The binder covers a patch made mostly of loops on its target, a C-type lectin domain-containing protein. The loops offer leucine side chains, acidic residues and backbone groups available for hydrogen bonding, and a neighboring helix completes the surface.

Target sequence: MSRHSVLTFLVSLGLASCAGARCPDGFLTHGEKCYHFSHDTETYSGARAICSEDLGNGYLVEIDSMEENNFLAGEAKRLNQYYRIGLNDLAEEGQWVWSHSLRHAEFTKWTPGEPDNWTNDENCAQLRPDGDWNDIPCSQLKNYICETDASQEPRPVG

Starting design, a 90-residue minibinder: MSDEERERIEKIRIKQLERAIKKLEEYLKENGDNDATVDRFFEEHPEYDYAFDAGSKVLEQHYPDSEEYRKNKEQIERHRRFKRRRRRRQ

Here is the predicted structure of the unmutated complex.
Amino acid sequence: MSRHSVLTFLVSLGLASCAGARCPDGFLTHGEKCYHFSHDTETYSGARAICSEDLGNGYLVEIDSMEENNFLAGEAKRLNQYYRIGLNDLAEEGQWVWSHSLRHAEFTKWTPGEPDNWTNDENCAQLRPDGDWNDIPCSQLKNYICETDASQEPRPVG
Amino acid sequence: MSDEERERIEKIRIKQLERAIKKLEEYLKENGDNDATVDRFFEEHPEYDYAFDAGSKVLEQHYPDSEEYRKNKEQIERHRRFKRRRRRRQ
Repeated sequence: MSRHSVLTFLVSLGLASCAGARCPDGFLTHGEKCYHFSHDTETYSGARAICSEDLGNGYLVEIDSMEENNFLAGEAKRLNQYYRIGLNDLAEEGQWVWSHSLRHAEFTKWTPGEPDNWTNDENCAQLRPDGDWNDIPCSQLKNYICETDASQEPRPVG
Repeated sequence: MSDEERERIEKIRIKQLERAIKKLEEYLKENGDNDATVDRFFEEHPEYDYAFDAGSKVLEQHYPDSEEYRKNKEQIERHRRFKRRRRRRQ
């Protein structure tokens, strides 16, 4: 296929819209995922509500690999900020699950000695700028990262 | 979603609710058993507010005749009264 045919096809069909993986405005794209690094602080429950209701039907970020963690940590370091993530042990102490999928965390990046649950109320987690995680109170106000899947369709999801 | 995954999620939601109920009951024992104390608990612990919403929905929609629903119904209703009081204040 010639370069001209491909360009003409895209311009003709692109009525200001492109096919393929896309993220909402204000999100970072990485792989097939979209991430929003908040400018505000919230509790665990507040952040969950904002991610799902206001930010693309998303959820607090779930980190499933070192590669994903390194990307997120690089942004946290650039922004010099700590970020609430979706990890919690609210159902059972010491049993850490992700807030959206409710899968147990198989990949973890705890700072050595964490989680320590020093006060018996640190049932949530944050990503540090150095890429490690530590537990925090779910009620503590923190910046947060929302995640959603990138769009794979020509028409927008509602 | 598979039936196995749905059941896993439902089990976790119910466990979250039961843990939240235990925490509420401990709080009321220490601080007084009344509406003002219930309101303070959920305002200080929005994570348990969510646990009640999610777990009660599972029980009502899928297990309305269960022992788990019956034994927890009183506390679920207390949470609903909290939600109504909060809404009225807005």

All structures and binding effects described here are computed, not measured.

The binder's first helix lies along target loop residues D89 to E93 and S101 to R103. Its third helix meets target T43, S45 and R48, and also reaches target L90 and C138. In each trial, a script makes substitutions in the parent sequence, meaning the best binder so far.

## Trial 1: R13Y

Binder R13 rests against target L102, close to the like charge of target R48. What does R13Y do?

Prediction: The variant scores below the parent sequence and is set aside. It has no reliable modelled placement, so contacts cannot explain why replacing the charge with a bulky ring fails to help.

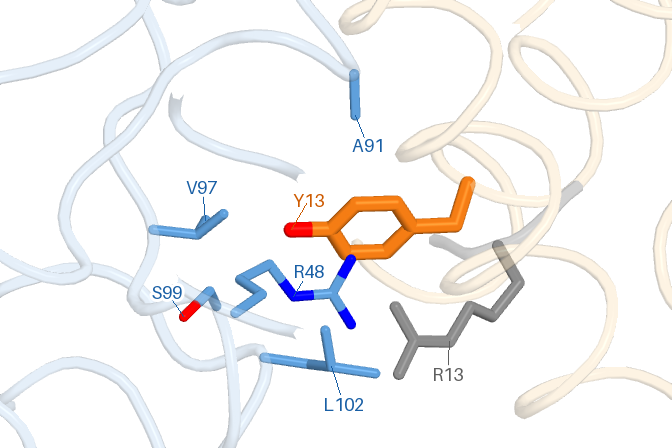
R13Y near target R48 and L102, with the old side chain gray, the new one orange and target residues blue. The close-ups each come from a single predicted structure, whose polar contacts are dashed; only those that persist from model to model count as bonds in the text.

## Trial 2: I9R and K57E

In the binder's first helix, I9 touches target L102, while K57 in the third has no lasting target contact. How do I9R and K57E fare together?

Prediction: A large predicted gain, and both are carried forward. R9 lies against target S101 and L102 and hydrogen-bonds to the backbone of target H100. E57 stays uninvolved, and binder P46 stops packing against target S45. Arginine's reach is a plausible cause, though neither substitution is tested alone.

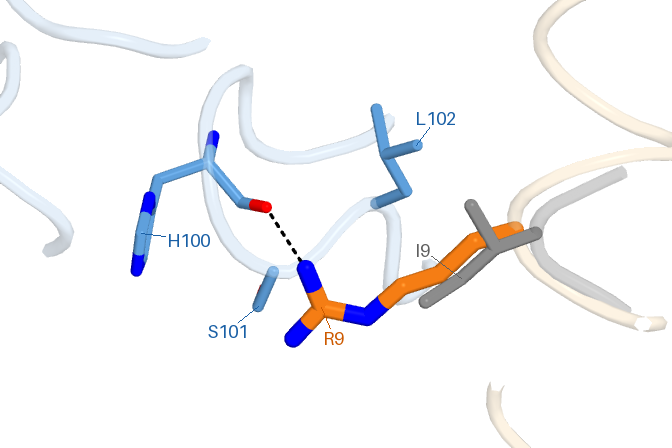
I9R beside target H100, S101 and L102.

## Trial 3: Q16M

Binder Q16, in the first helix, contacts target A91. What follows from Q16M?

Prediction: Q16M is expected to enhance affinity and joins the parent sequence. Methionine touches both target L90 and A91, suggesting that a flexible, nonpolar chain suits this spot. Binder K15 and Y50 gain contact with target A91 and Y44, respectively, while binder R9 loses its hydrogen bond to target H100.

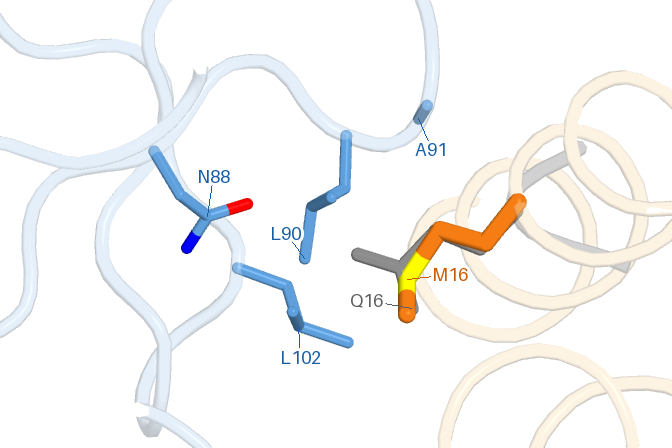
Q16M with target N88, L90, A91 and L102.

## Trial 4: E44R and Y50F

Binder E44, in the second helix, grazes target S139, and binder Y50, in the third, leans on target Y44 and R48. What is the effect of E44R with Y50F?

Prediction: The pair is predicted to be deleterious. Both new residues keep the old contacts, which leaves the loss unexplained. Either the charge reversal or the missing hydroxyl could contribute.

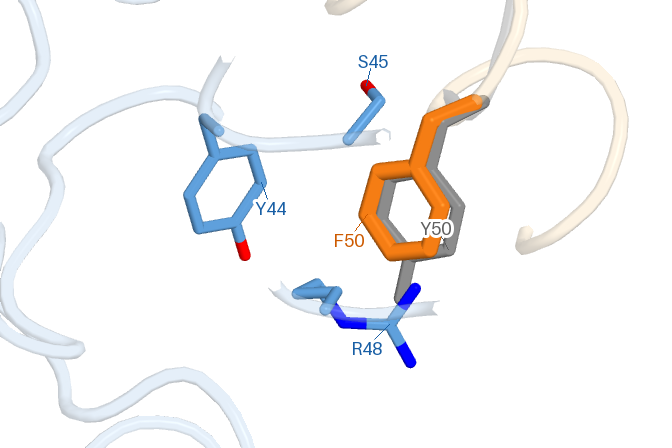
Y50F next to target Y44, S45 and R48.

## Trial 5: P46Q and Y50W

In the binder's third helix, P46 sits against target T43 and its backbone hydrogen-bonds to target S45, while binder Y50 covers target Y44 and R48. What happens with P46Q and Y50W?

Prediction: A large predicted loss, with no dependable bound arrangement. Losing proline's rigidity or adding a larger ring might disturb the fit, but their effects cannot be separated.

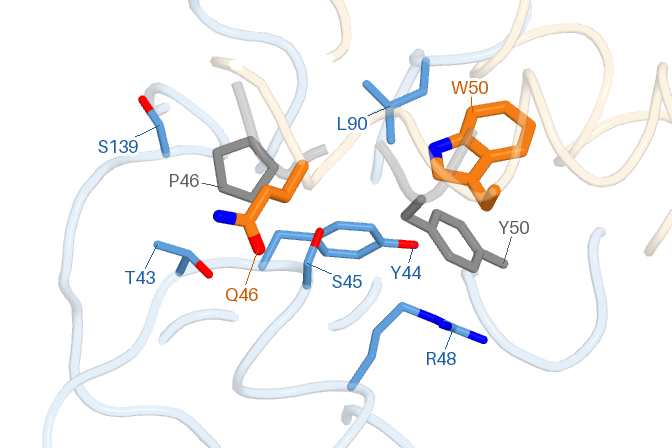
Y50W and P46Q overlaid on the parent's pose, near target T43, Y44, S45 and R48.

## Trial 6: R19Y

From the first helix, binder R19 forms a salt bridge with target E93 and hydrogen-bonds to the backbone of target D89 and L90. How does R19Y compare?

Prediction: It scores far below the parent sequence, and its position on the target is uncertain. A neutral ring probably cannot replace a positive group facing a carboxylate and backbone oxygens.

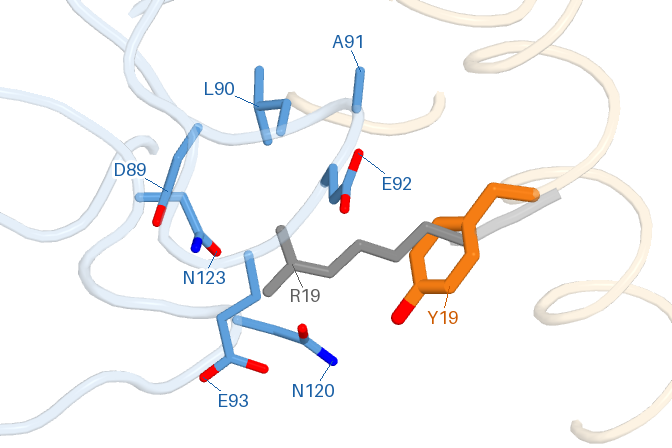
R19Y beside the target loop from D89 to E93.

## Trial 7: R9H, R19I, P46A and E47M

Binder R9 touches target S101 and L102, and binder R19 pairs with target E93. Binder P46 and E47 both bond through their backbones to target S45, with E47 also against target L90 and C138. What comes of combining R9H, R19I, P46A and E47M?

Prediction: The set is expected to reduce affinity greatly, and no convincing complex emerges. Losing the charge at position 19 may matter, as in trial 6, but any of the four could contribute.

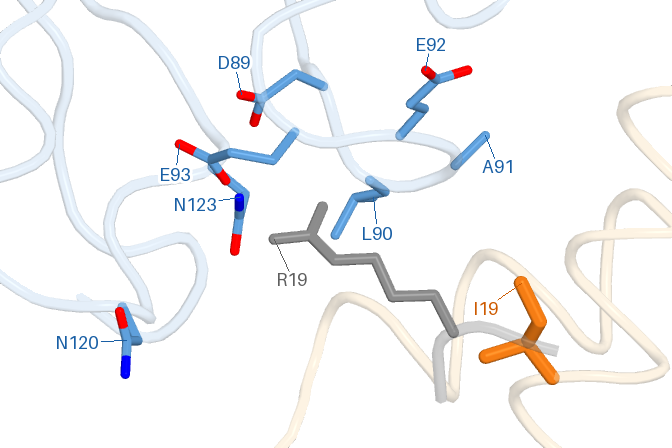
R19I with target D89, L90 and E93.

## Trial 8: R19K

Binder R19 engages target E93 and the backbone of target D89 and L90. Does R19K make a difference?

Prediction: It is predicted to be neutral, so the parent sequence stays. Lysine retains the salt bridge and the bond to target D89, but not the bond to target L90. A positive charge on a long chain appears to be the main requirement.

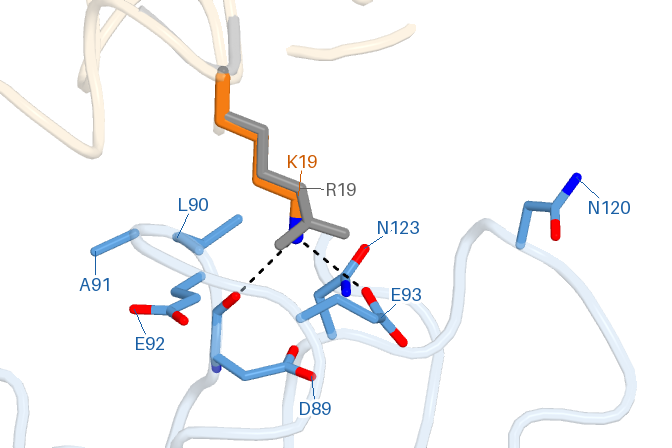
R19K facing target D89, L90 and E93.

## Trial 9: R13L, L17A, R19K and A54V

Binder R13 now only brushes target L102, binder R19 holds the loop around target E93, and binder L17 and A54 make no consistent target contact. What do R13L, L17A, R19K and A54V do together?

Prediction: The combination is predicted to be beneficial, and all four enter the parent sequence. L13 settles against target L102, while K19 engages target D89, L90 and E93. Binder R9 trades its packing on target S101 for hydrogen bonds to the backbone of target H100 and S101. Leucine meeting leucine is an appealing explanation, but A17 and V54, still without steady contacts, could act through the binder's fold.

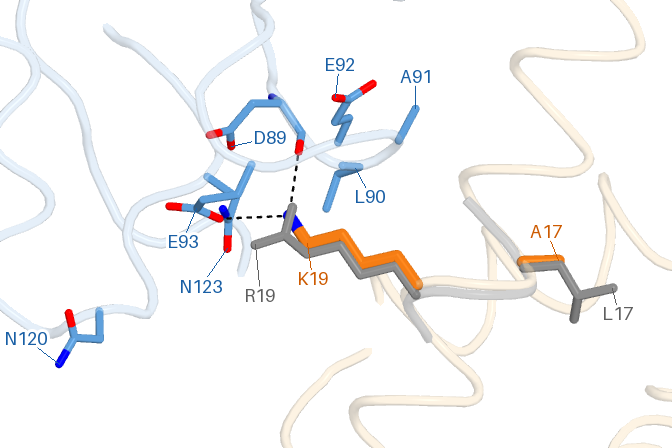
R19K and L17A, with target D89 to E93.

## Trial 10: M16K, K19L, E47L and Y48K

Binder M16, K19 and E47 all touch target L90, with K19 also bridging to target E93. Binder Y48 skims target L90 and N123. How does the design respond to M16K, K19L, E47L and Y48K?

Prediction: It scores far below the parent sequence and cannot be placed with confidence. Adding charge at a nonpolar contact while removing it opposite an acidic residue may be costly, though no single cause is isolated.

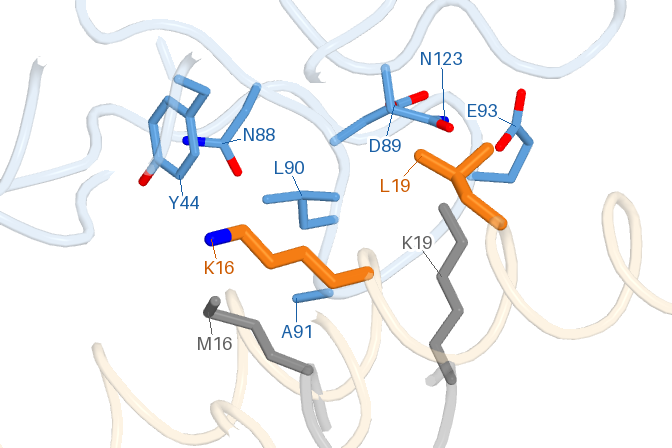
K19L and M16K superimposed on the parent's pose, near target L90, A91 and E93.

## Trial 11: P46V

Binder P46 contacts target T43 and makes a backbone hydrogen bond to target S45. What does P46V change?

Prediction: P46V is expected to reduce affinity. Valine touches target T43 and S139, but the backbone bonds from binder positions 46 and 47 to target S45 disappear. Proline may help shape this stretch of backbone to fit the target.

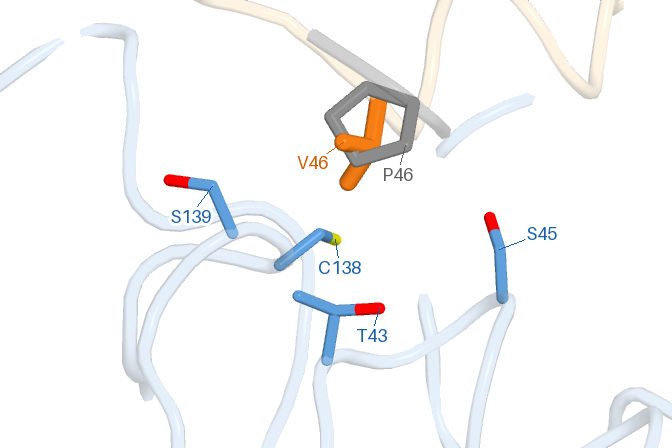
P46V among target T43, S45, C138 and S139.

## Trial 12: K19R

Binder K19 contacts target D89, L90 and E93. What happens when K19R restores the original residue?

Prediction: The variant scores about level with the parent sequence, which keeps K19. Arginine regains the hydrogen bond to the target L90 backbone without evident benefit, again suggesting that the shared charge matters most.

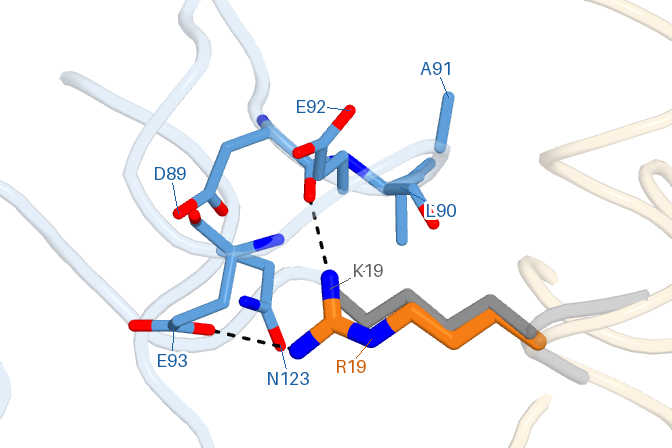
K19R alongside target D89, L90 and E93.

## Trial 13: M16N

Binder M16 lies across target L90 and A91. How does M16N fare?

Prediction: The predicted loss is large, and the binding arrangement is unresolved. Asparagine is short and polar, so it likely lacks both the reach and the nonpolar surface to cover these residues.

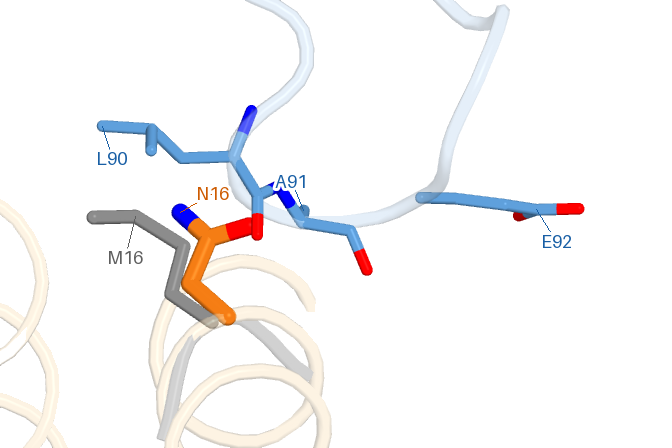
M16N laid over the parent's pose, with target L90, A91 and E92.

## Trial 14: E5F and I12V

In the first helix, binder E5 forms a salt bridge with target R103, and binder I12 presses on target L102. What results from E5F with I12V?

Prediction: The pair is predicted to be strongly deleterious. F5 finds no stable partner, V12 only grazes target A91, V97 and L102, and binder R8 loses its hydrogen bond to the target S101 backbone. The missing salt bridge and looser packing could both be responsible.

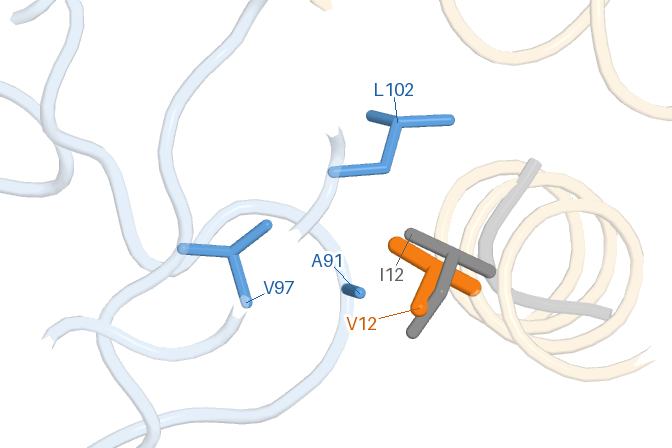
I12V near target A91, V97 and L102.

## Trial 15: E44P and E47D

Binder E44 lightly touches target S139. Binder E47 lies against target L90 and C138, its backbone bonded to target S45. Where do E44P and E47D leave the design?

Prediction: It scores far below the parent sequence. P44 still skims target S139 and D47 keeps the packing, but binder positions 46 and 47 lose their bonds to target S45, and binder K19 leaves target L90. A proline in the second helix or the shorter acid might shift the backbone.

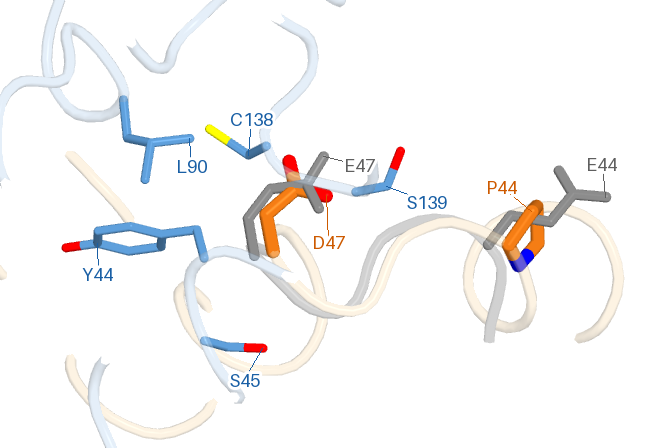
E47D and E44P with target S45, L90, C138 and S139.

## Trial 16: E44D

Binder E44 makes only glancing contact with target S139. Does E44D matter?

Prediction: Affinity is expected to stay about the same, and E44 remains. Aspartate makes the same marginal contact, so side-chain length seems unimportant for an acid at this edge.

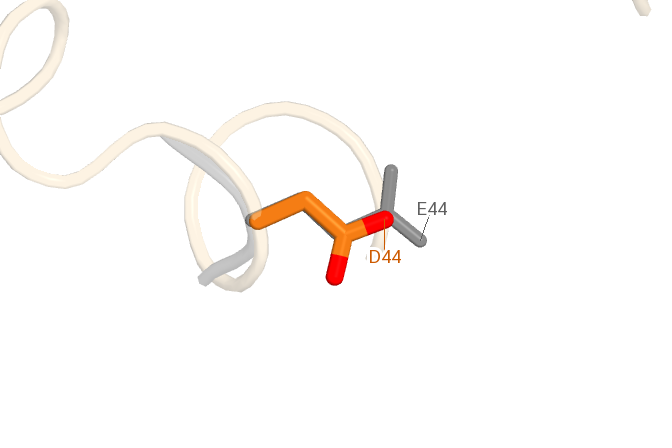
E44D, with no target residue near enough to be drawn.

## Trial 17: M16Q and Y50F

Binder M16 covers target L90 and A91, and binder Y50 meets target Y44 and R48. What do M16Q and Y50F bring?

Prediction: A predicted loss. Q16 keeps methionine's partners, but F50 loses target Y44 and binder K19 loses target L90. Since M16Q undoes the predicted gain of trial 3, it may account for the result, leaving the role of Y50F uncertain.

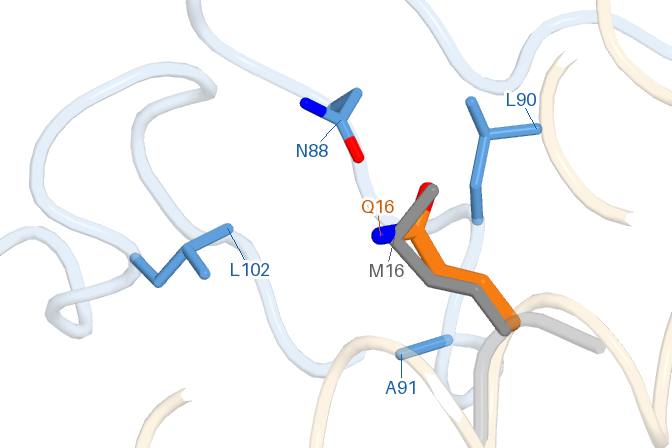
M16Q beside target N88, L90, A91 and L102.

## Trial 18: P46D

Binder P46 rests on target T43, with a backbone bond to target S45. What is the effect of P46D?

Prediction: P46D is predicted to be deleterious. Aspartate preserves those contacts, adds a hydrogen bond to target T43 and packs against target S45, while binder K19 slips off target L90. The added contacts may not repay the loss of proline's rigidity.

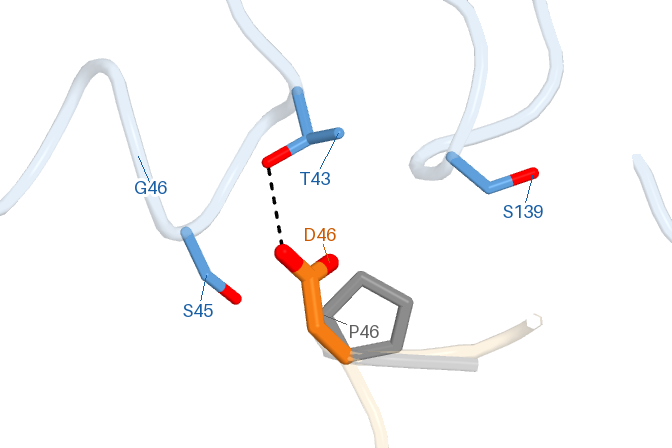
P46D among target T43, S45, G46 and S139.

## The final design

The best design comes from trial 9 and carries I9R, R13L, Q16M, L17A, R19K, A54V and K57E. It scores far above the starting design, and its interface is predicted with confidence.

Final sequence: MSDEERERREKILIKMAEKAIKKLEEYLKENGDNDATVDRFFEEHPEYDYAFDVGSEVLEQHYPDSEEYRKNKEQIERHRRFKRRRRRRQ

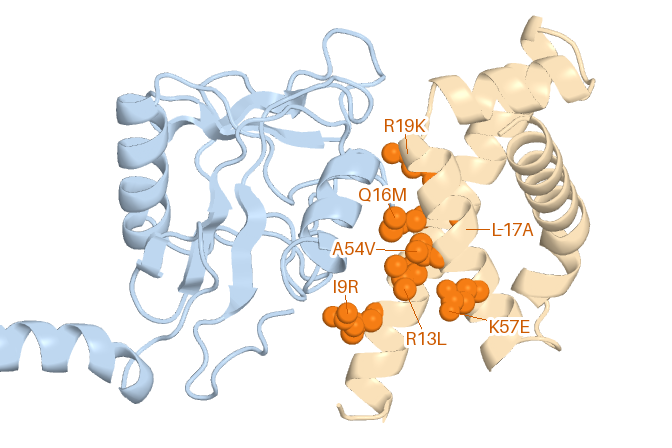
The final complex, with the target pale blue, the binder pale orange and side chains that differ from the start as orange spheres.

## What this target wants from a binder

The predictions favor a first helix with a nonpolar center and charged flanks. Binder I12 and L13 cover target L102, and binder M16 covers target L90 and A91. Position 16 has direct evidence: methionine scores above glutamine and far above asparagine.

On one flank, binder position 19 calls for lysine or arginine to meet target E93 and the nearby backbone, while binder K15 pairs with target E92. On the other, binder R8 and R9 bond to the target backbone from H100 to L102, and binder E5 pairs with target R103. Support for E5, R9, I12 and L13 comes from combined substitutions, and R8 and K15 are never varied.

In the third helix, the predictions favor keeping binder P46 and E47, whose backbones engage target S45, and binder Y50 against target Y44 and R48. Of these, only the proline is tested alone. The changes to avoid are a polar residue at binder position 16, an uncharged one at 19, tyrosine at 13, and the replacement of P46, even by a residue that adds modelled contacts.